Client: The target is a rhodanese domain-containing protein from Candidatus Kaiserbacteria bacterium.

Target sequence: MFGFSLSPKEVSVKEAFEKIGADGHILLDVRTPGEVREVCVAGSKNISLELLENALEDLRGYTSIHVLCRSGSRSAYATQILHSNGITQAKNVAGGMIAWQQESLPTTRG

Starting nanobody, numbered sequentially like the target: QVQLQESGGGLVQAGGSLRLSCAVSGSTFSSLVMGWYRQAPGKQREFVASISTDGSTYYRDSVKGRFTISRDNAKNTVYLQMNSLKPEDTAVYYCNAREFYGRGGTGVSEYWGQGTQVTVSS

Co-folded model of the target and the binder:
Amino acid sequence: MFGFSLSPKEVSVKEAFEKIGADGHILLDVRTPGEVREVCVAGSKNISLELLENALEDLRGYTSIHVLCRSGSRSAYATQILHSNGITQAKNVAGGMIAWQQESLPTTRG
Amino acid sequence: QVQLQESGGGLVQAGGSLRLSCAVSGSTFSSLVMGWYRQAPGKQREFVASISTDGSTYYRDSVKGRFTISRDNAKNTVYLQMNSLKPEDTAVYYCNAREFYGRGGTGVSEYWGQGTQVTVSS
Repeated sequence: MFGFSLSPKEVSVKEAFEKIGADGHILLDVRTPGEVREVCVAGSKNISLELLENALEDLRGYTSIHVLCRSGSRSAYATQILHSNGITQAKNVAGGMIAWQQESLPTTRG
Repeated sequence: QVQLQESGGGLVQAGGSLRLSCAVSGSTFSSLVMGWYRQAPGKQREFVASISTDGSTYYRDSVKGRFTISRDNAKNTVYLQMNSLKPEDTAVYYCNAREFYGRGGTGVSEYWGQGTQVTVSS
């Protein structure tokens, strides 16, 4: 089930930042390792989009999932994949790392 | 047409190391998502490790920190370095490749090697 009419509810970068470290929550970064090495969010877990299918069973265990990429595009697609596999709690982080940095939220190197 | 040939299996004592290799032919190796799976007698085949086209990796929890998947695109080969081996790691290890095709990448072909036996004695 893929398409824009199946797009998940989104969260802002501020909401995503505030949720880091909460019980049962993961901030999932679907960018490439090169992108993460240059800049990432402390407390996030990187699983690149191509490997997402290998992580589905691990991800089912989280009650809350925020999905992050550079601009929000890859993470919206990743969110749709999660929803199609019954992981409907996943939400896209609108604007991704671009919005994260525009809001001056903390970053680190991966 | 895609062919996967594993090598490097064998008998090793617990605590030892082995390195598995999988040579790939018949496709553009750098565009394949590569993985290792294993199957012990009487059990279902289980995921071990995978490596994406961009070098991202993912590991089964029970092997994380002990096993390392890597790829050498110049040699069309994926590796699994297995350290601190345990009797529970005894299995036939299979190389796996996934190739996306079709308009928009909607099709996926999956290929398997014939497997290599790893036996870890106590």

Consultant: Every structure and binding outcome here is a computational prediction, not a measurement.

Client: What happens with asparagine in place of Gly55 and threonine in place of Ser56, both in the binder's CDR2?

Consultant: Computed binding drops sharply, so the starting design stays the incumbent. There, Gly55 grazes the target's Pro33, while Ser56 rests against that proline and hydrogen-bonds to the target's Ser48. The candidate has no reliable placement. The larger side chains may crowd this turn, but neither swap can be blamed alone.

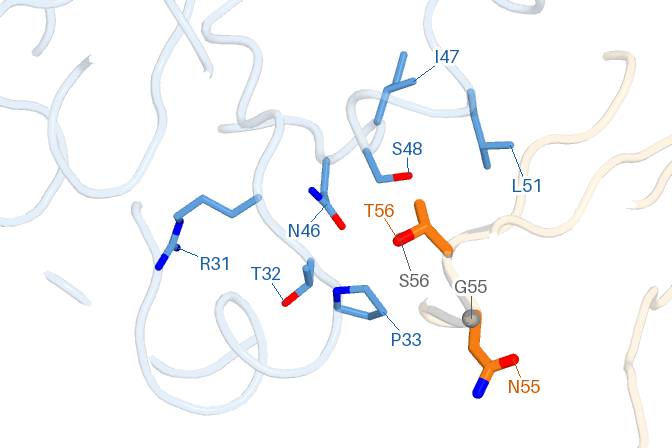
Asn55 and Thr56 overlaid on the earlier pose near target Pro33 and Ser48, with old side chains gray, new ones orange and target residues blue. Here and below, any dashes link polar atoms that lie close in one sampled model; the description keeps to bonds found in a majority of the models.

Client: How about isoleucine in place of Val33 in CDR1, with leucine in place of Ile51 in CDR2?

Consultant: The modelled interaction gets much weaker, and both swaps are dropped. Val33 lies against the target's Glu50, and Ile51 brushes the target's Leu51. These swaps look conservative, but one adds a carbon and the other moves a branch, which could matter in a close fit. Without a dependable pose, that remains a guess.

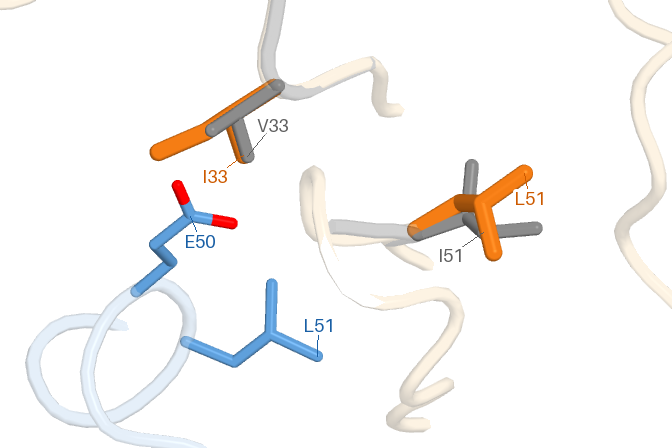
Binder Ile33 and Leu51 laid onto the earlier pose beside target Glu50 and Leu51.

Client: And tyrosine in place of Ser50 plus glutamate in place of Asp54, both in CDR2?

Consultant: That pair is expected to hurt badly and is not kept. Ser50 hydrogen-bonds to the target's Asn54. The binder's Asp54 sits against the target's Thr32 and Pro33, near the similarly charged Glu50. No trustworthy pose emerges. A ring may not fit where serine does, and glutamate lengthens the side chain without removing its charge.

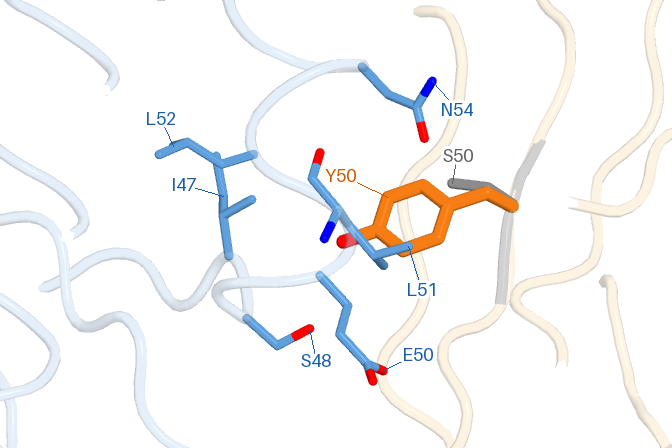
Tyr50 superimposed on the earlier pose near target Glu50, Leu51 and Asn54.

Client: What does tryptophan in place of Ser56 do by itself?

Consultant: Computed binding falls steeply, leaving the incumbent unchanged. The model cannot place this candidate with confidence. Serine fits against the target's Pro33 and offers a hydroxyl to Ser48, so I infer that the large indole ring is too much for that space.

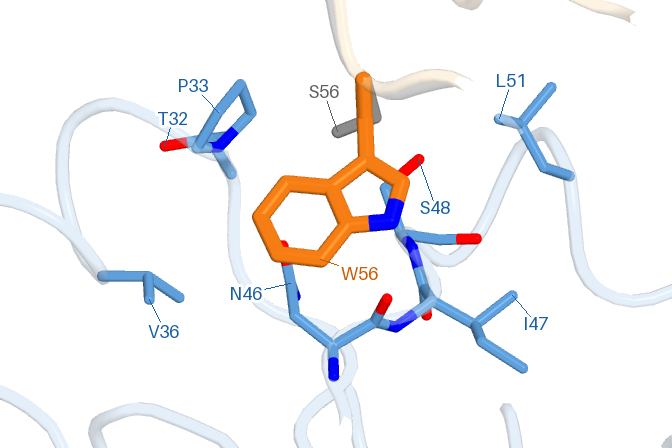
Trp56 overlaid on the earlier pose among target Thr32, Pro33, Ser48 and Leu51.

Client: Suppose we take isoleucine in place of Ser50 and asparagine in place of Asp54?

Consultant: The modelled interaction is far weaker, so neither stays. Isoleucine cannot make serine's hydrogen bond to the target's Asn54. Asparagine removes the negative charge near the target's Glu50, but any benefit is invisible in a candidate that finds no settled pose.

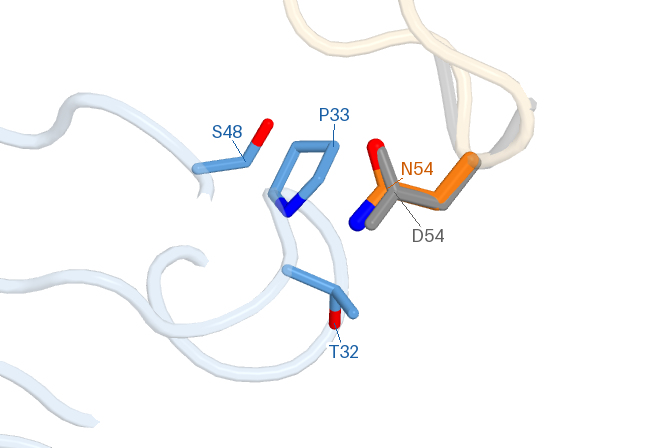
Binder Asn54 laid onto the earlier pose by target Thr32, Pro33 and Ser48.

Client: What about isoleucine in place of Val108, in CDR3?

Consultant: Computed binding goes up, and this becomes the incumbent. Neither side chain makes lasting contact with the target, so the contacts do not explain the gain. An effect on the loop's shape is possible.

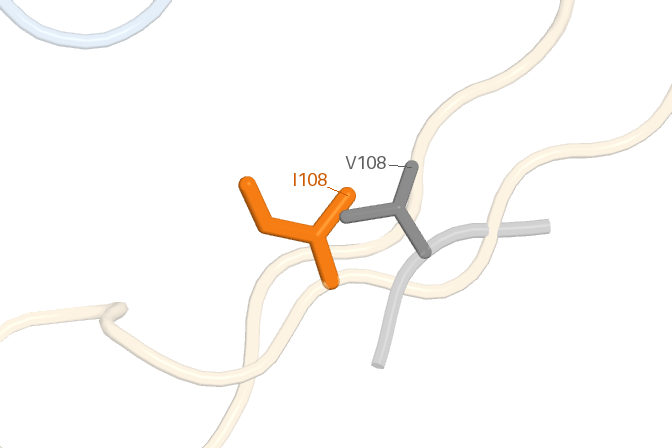
Ile108 in place of valine, with no target residue close enough to draw.

Client: With Ile108 carried along, how does glycine in place of Asp54 fare?

Consultant: It is expected to hurt, and aspartate stays. Glycine eliminates the charge near the target's Glu50, but also gives up the contact with Thr32 and Pro33. Apparently that contact, or the loop shape aspartate supports, is worth more than relief from repulsion.

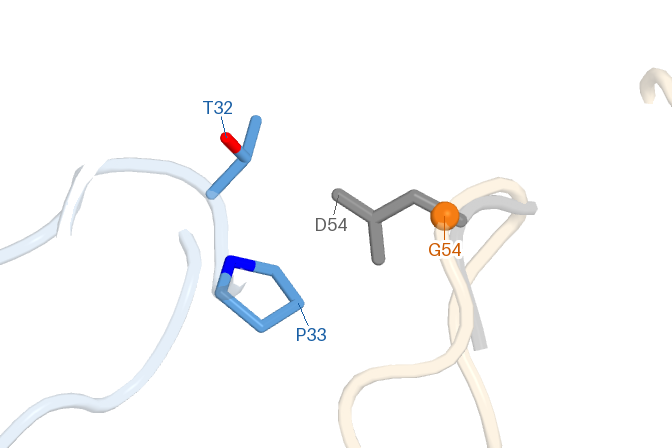
The swap from Asp54 to glycine beside target Thr32 and Pro33.

Client: Next, alanine in place of Val33 and arginine in place of Gly107, in CDR3?

Consultant: The modelled interaction gets stronger, and both join the incumbent. Alanine only skims the target's Glu50, where valine sat firmly, and position 107 has no consistent target contact before or after. Elsewhere in CDR3, Thr106 gains a hydrogen bond to the target's Tyr77, while Arg98 loses one to the target's Asn54. That suggests a small repositioning, though neither swap can claim the credit alone.

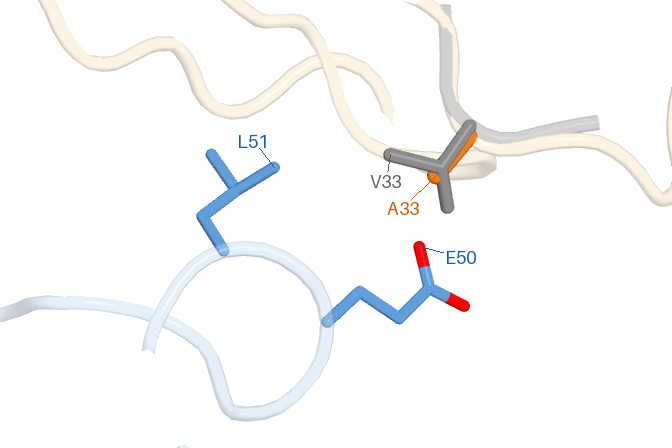
Ala33 in place of valine, next to target Glu50 and Leu51.

Client: What follows from tryptophan in place of Thr106?

Consultant: A large fall in computed binding, so threonine remains. Its hydrogen bond to Tyr77, on a target helix, gives way to a complex too uncertain to read. The ring's bulk may keep CDR3 from settling against that helix.

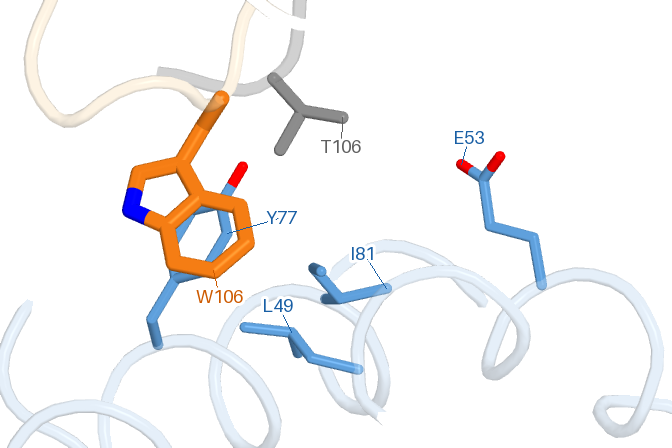
Trp106 superimposed on the earlier pose near target Glu53, Tyr77 and Ile81.

Client: And glycine in place of Asp54 together with tryptophan in place of Thr106?

Consultant: The combination is expected to hurt greatly and is set aside. It alters both the contact with the target's Thr32 and Pro33 and the bond to Tyr77, and yields no credible pose. Each swap lowers computed binding separately, and neither rescues the other.

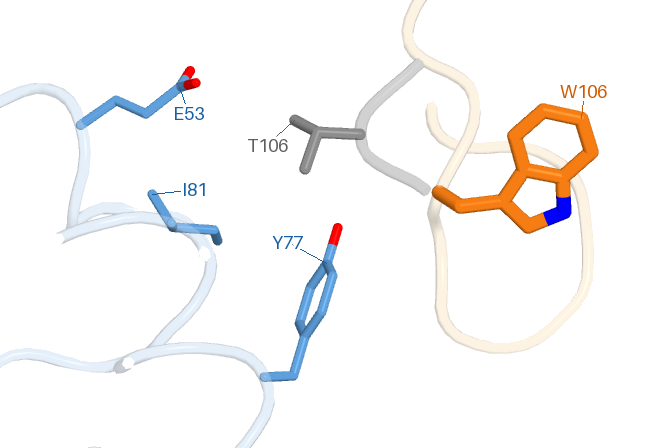
Trp106 from the paired swap, overlaid on the earlier pose by target Glu53, Tyr77 and Ile81.

Client: What if glycine in place of Asp54 comes with tyrosine in place of Phe100, in CDR3?

Consultant: Computed binding goes down a long way, and the incumbent holds. Asp54 leans on the target's Thr32 and Pro33, whereas Phe100 has no stable target contact in this incumbent. The candidate's placement is unreliable. Glycine is already a predicted liability, so the cost of tyrosine's added hydroxyl is unclear.

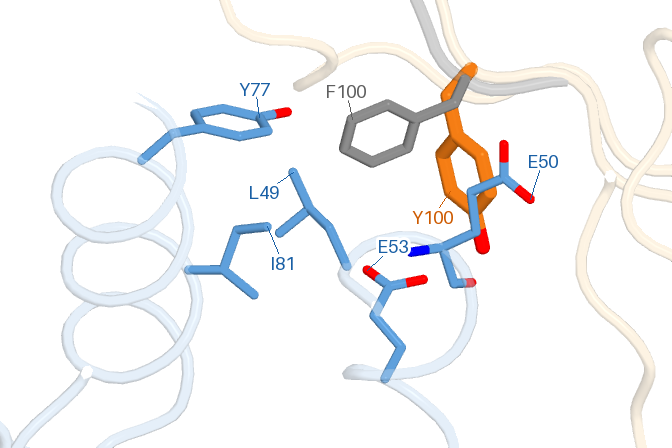
Tyr100 laid onto the earlier pose near target Leu49, Glu50, Glu53 and Tyr77.

Client: How about tyrosine in place of Ser52 in CDR2 and tryptophan in place of Gly102 in CDR3?

Consultant: The modelled interaction weakens drastically, and both are discarded. Ser52 nestles against the target's Glu50 and Leu51, while Gly102 makes no persistent contact. With no convincing pose, I can only suggest that tyrosine overfills its site or tryptophan restricts the loop.

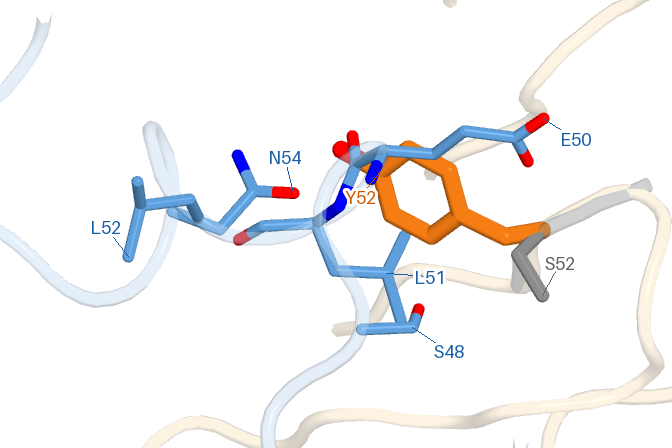
Tyr52 overlaid on the earlier pose near target Ser48, Glu50 and Leu51.

Client: What about serine in place of Thr53 and glycine in place of Ser56, both in CDR2?

Consultant: Computed binding rises substantially, making this the incumbent. Serine keeps threonine's backbone and side-chain hydrogen bonds to the target's Glu50, while shedding a methyl group and the close packing there. Gly56 gives up the bond to the target's Ser48 and only lightly meets Pro33, Ser48 and Leu51. Meanwhile, the binder's Ala33 now sits against Glu50. Less bulk may let the binder seat better, but the swaps' contributions cannot be separated.

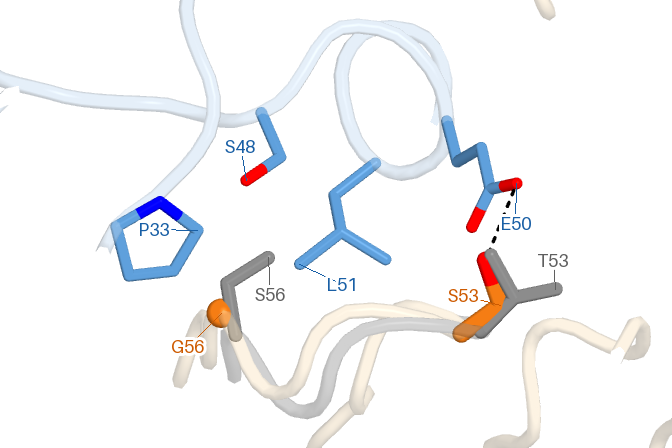
Ser53 and Gly56 beside target Pro33, Ser48, Glu50 and Leu51.

Client: From there, glutamate in place of Ser52 and proline in place of Gly55?

Consultant: These are expected to hurt severely, and neither is adopted. Ser52 lies against the target's Glu50 and Leu51, and Gly55 just reaches Pro33. The prediction settles on no clear arrangement. Glutamate could repel Glu50, and proline could forbid a backbone turn that glycine allows.

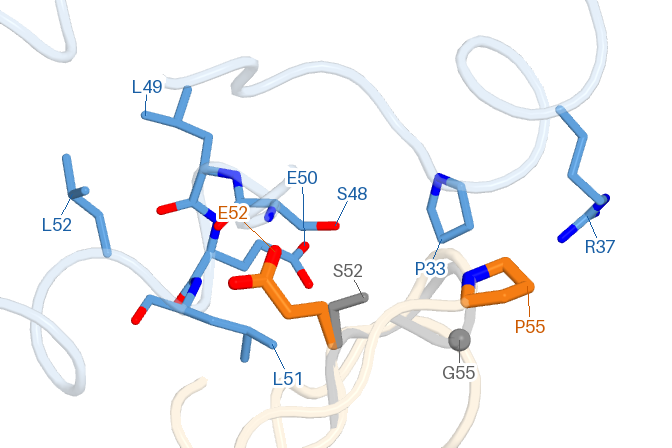
Glu52 and Pro55 superimposed on the earlier pose near target Pro33, Glu50 and Leu51.

Client: What does valine in place of Thr106 do?

Consultant: Computed binding is essentially unchanged, so the incumbent keeps threonine. Its backbone and side-chain hydrogen bonds to the target's Tyr77 are replaced by nonpolar contact with that residue. Valine has nearly the same shape, which suggests, given the tryptophan result, that size matters more here than the hydroxyl.

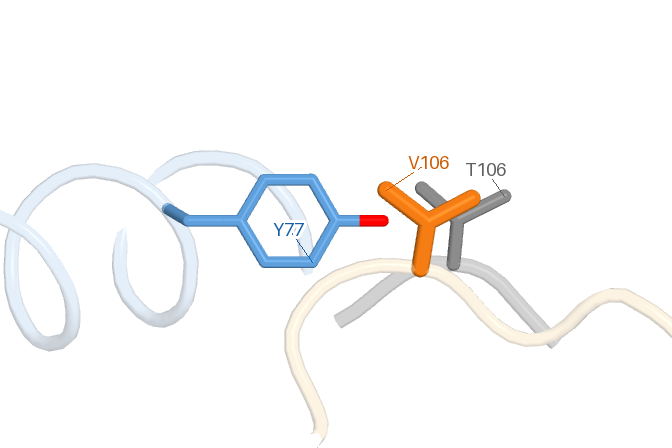
Val106 in place of threonine, beside target Tyr77.

Client: And arginine in place of Ser50?

Consultant: The modelled interaction gets much weaker, and serine stays. Arginine still hydrogen-bonds to the target's Asn54 and adds contact with Leu51. The binder's Lys64 also ceases to sit near the like-charged target Lys45. But Thr106 loses its bond to Tyr77, and Arg107 loses a salt bridge that the incumbent by now makes to the target's Glu53. The long side chain seems to shift the binder at CDR3's expense.

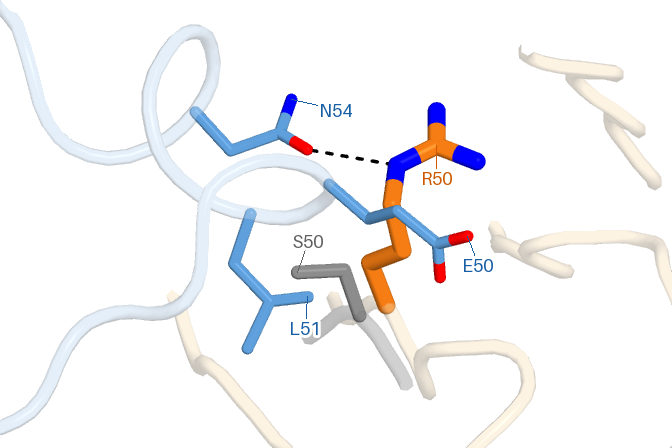
Arg50 in place of serine, near target Glu50, Leu51 and Asn54.

Client: How does asparagine in place of Arg98 fare?

Consultant: Computed binding goes down, so arginine is retained. It forms a salt bridge from CDR3 to the target's Glu53, whereas asparagine, shorter and neutral, makes no sustained contact. The lost charge pair is the likely cause.

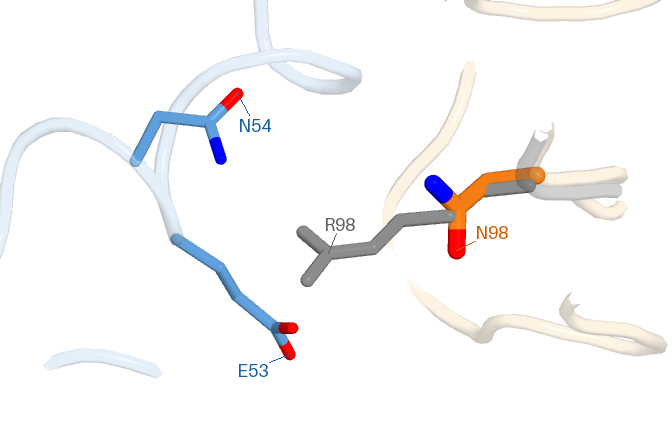
The swap from Arg98 to asparagine near target Glu53 and Asn54.

Client: What about aspartate in place of Gly104, in CDR3?

Consultant: It is expected to make little difference and is not carried forward. Glycine brushes the target's Leu49 and Glu50, and aspartate brushes Leu49 and Tyr77. This position seems peripheral enough to tolerate a negative charge.

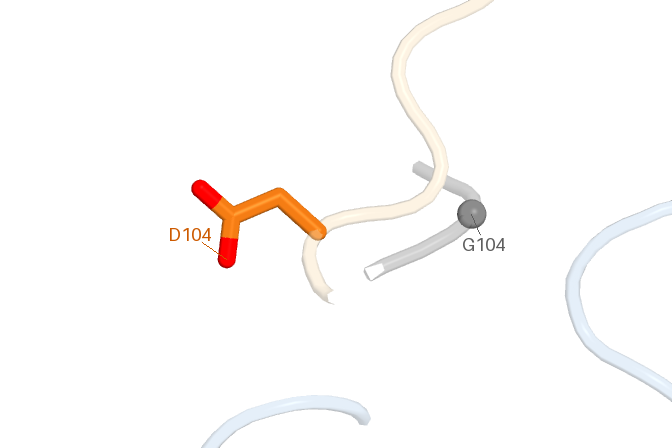
Asp104 with the old binder laid onto the new pose, and no target residue close enough to draw.

Client: And lysine in place of Ala33 with isoleucine in place of Thr106?

Consultant: Computed binding declines steeply, and the incumbent stands. Lysine keeps alanine's contact with the target's Glu50, reaches Leu51 and hydrogen-bonds to Asn54. However, isoleucine only grazes Tyr77, without threonine's hydrogen bonds, and Arg107 loses its salt bridge to the target's Glu53. Since valine is tolerated at 106, the missing hydroxyl is probably not enough to explain this. Extra bulk at either position may dislodge CDR3.

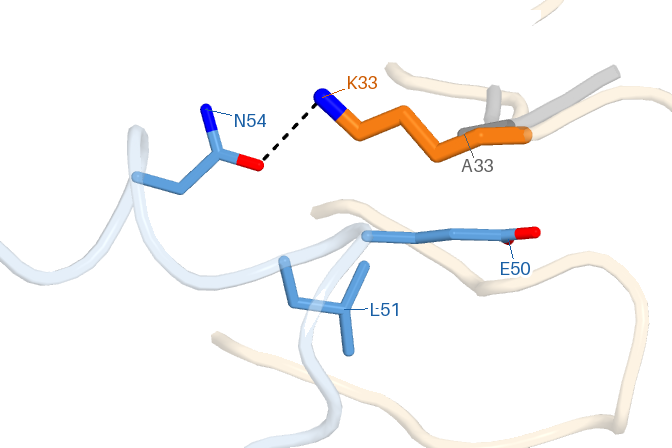
Lys33 in place of alanine, beside target Glu50, Leu51 and Asn54.

Client: Which design comes out best overall?

Consultant: The one carrying Ala33, Ser53, Gly56, Arg107 and Ile108. Its predicted binding is far stronger than the starting design's, and its interface is modelled with confidence.

Final sequence: QVQLQESGGGLVQAGGSLRLSCAVSGSTFSSLAMGWYRQAPGKQREFVASISSDGGTYYRDSVKGRFTISRDNAKNTVYLQMNSLKPEDTAVYYCNAREFYGRGGTRISEYWGQGTQVTVSS

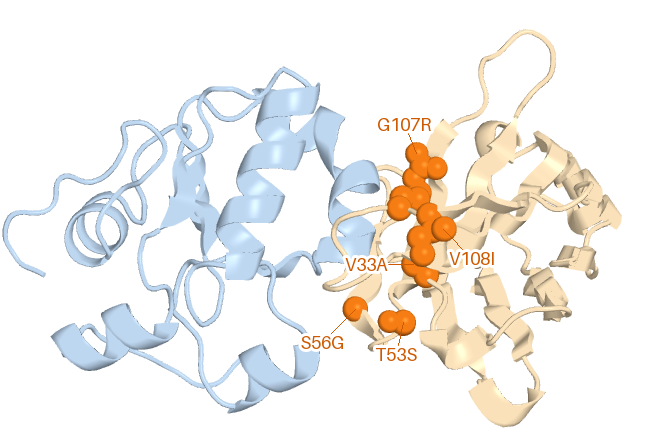
The whole final complex, with the target pale blue, the binder pale orange and side chains that differ from the start as orange spheres.

Client: So what does this target want from a binder?

Consultant: The predictions favor small side chains facing the target's helical stretch around Glu50, Leu51 and Asn54. On the binder, that means Ala33 and Ser52 against Glu50, Ser53 hydrogen-bonding to it, Ser50 hydrogen-bonding to Asn54, and glycines at 55 and 56. The binder's Asp54 is worth keeping against the target's Thr32 and Pro33.

Binder aromatics complete this surface, though no swap tests them. Tyr58 covers the target's Ile47, Leu51, Asn54 and Ala55 and hydrogen-bonds to Asp58, while framework Tyr37 and Phe47 meet Asn54.

In CDR3, the predictions favor long, positive side chains, Arg98 and Arg107, paired with the target's Glu53, and a compact threonine or valine at 106 against Tyr77. The binder's Gly105 backbone also bonds to Tyr77, Phe100 rests on Glu50 in the final model, and Ile108 is favored without steady target contact.

They disfavor bulk at binder positions 50, 56 and 106, and probably at 33 and 52, where the evidence comes only from paired swaps. Avoid stripping away Asp54 or Arg98, and be wary of new local contacts that cost CDR3 its modelled hold on the target's Glu53 and Tyr77.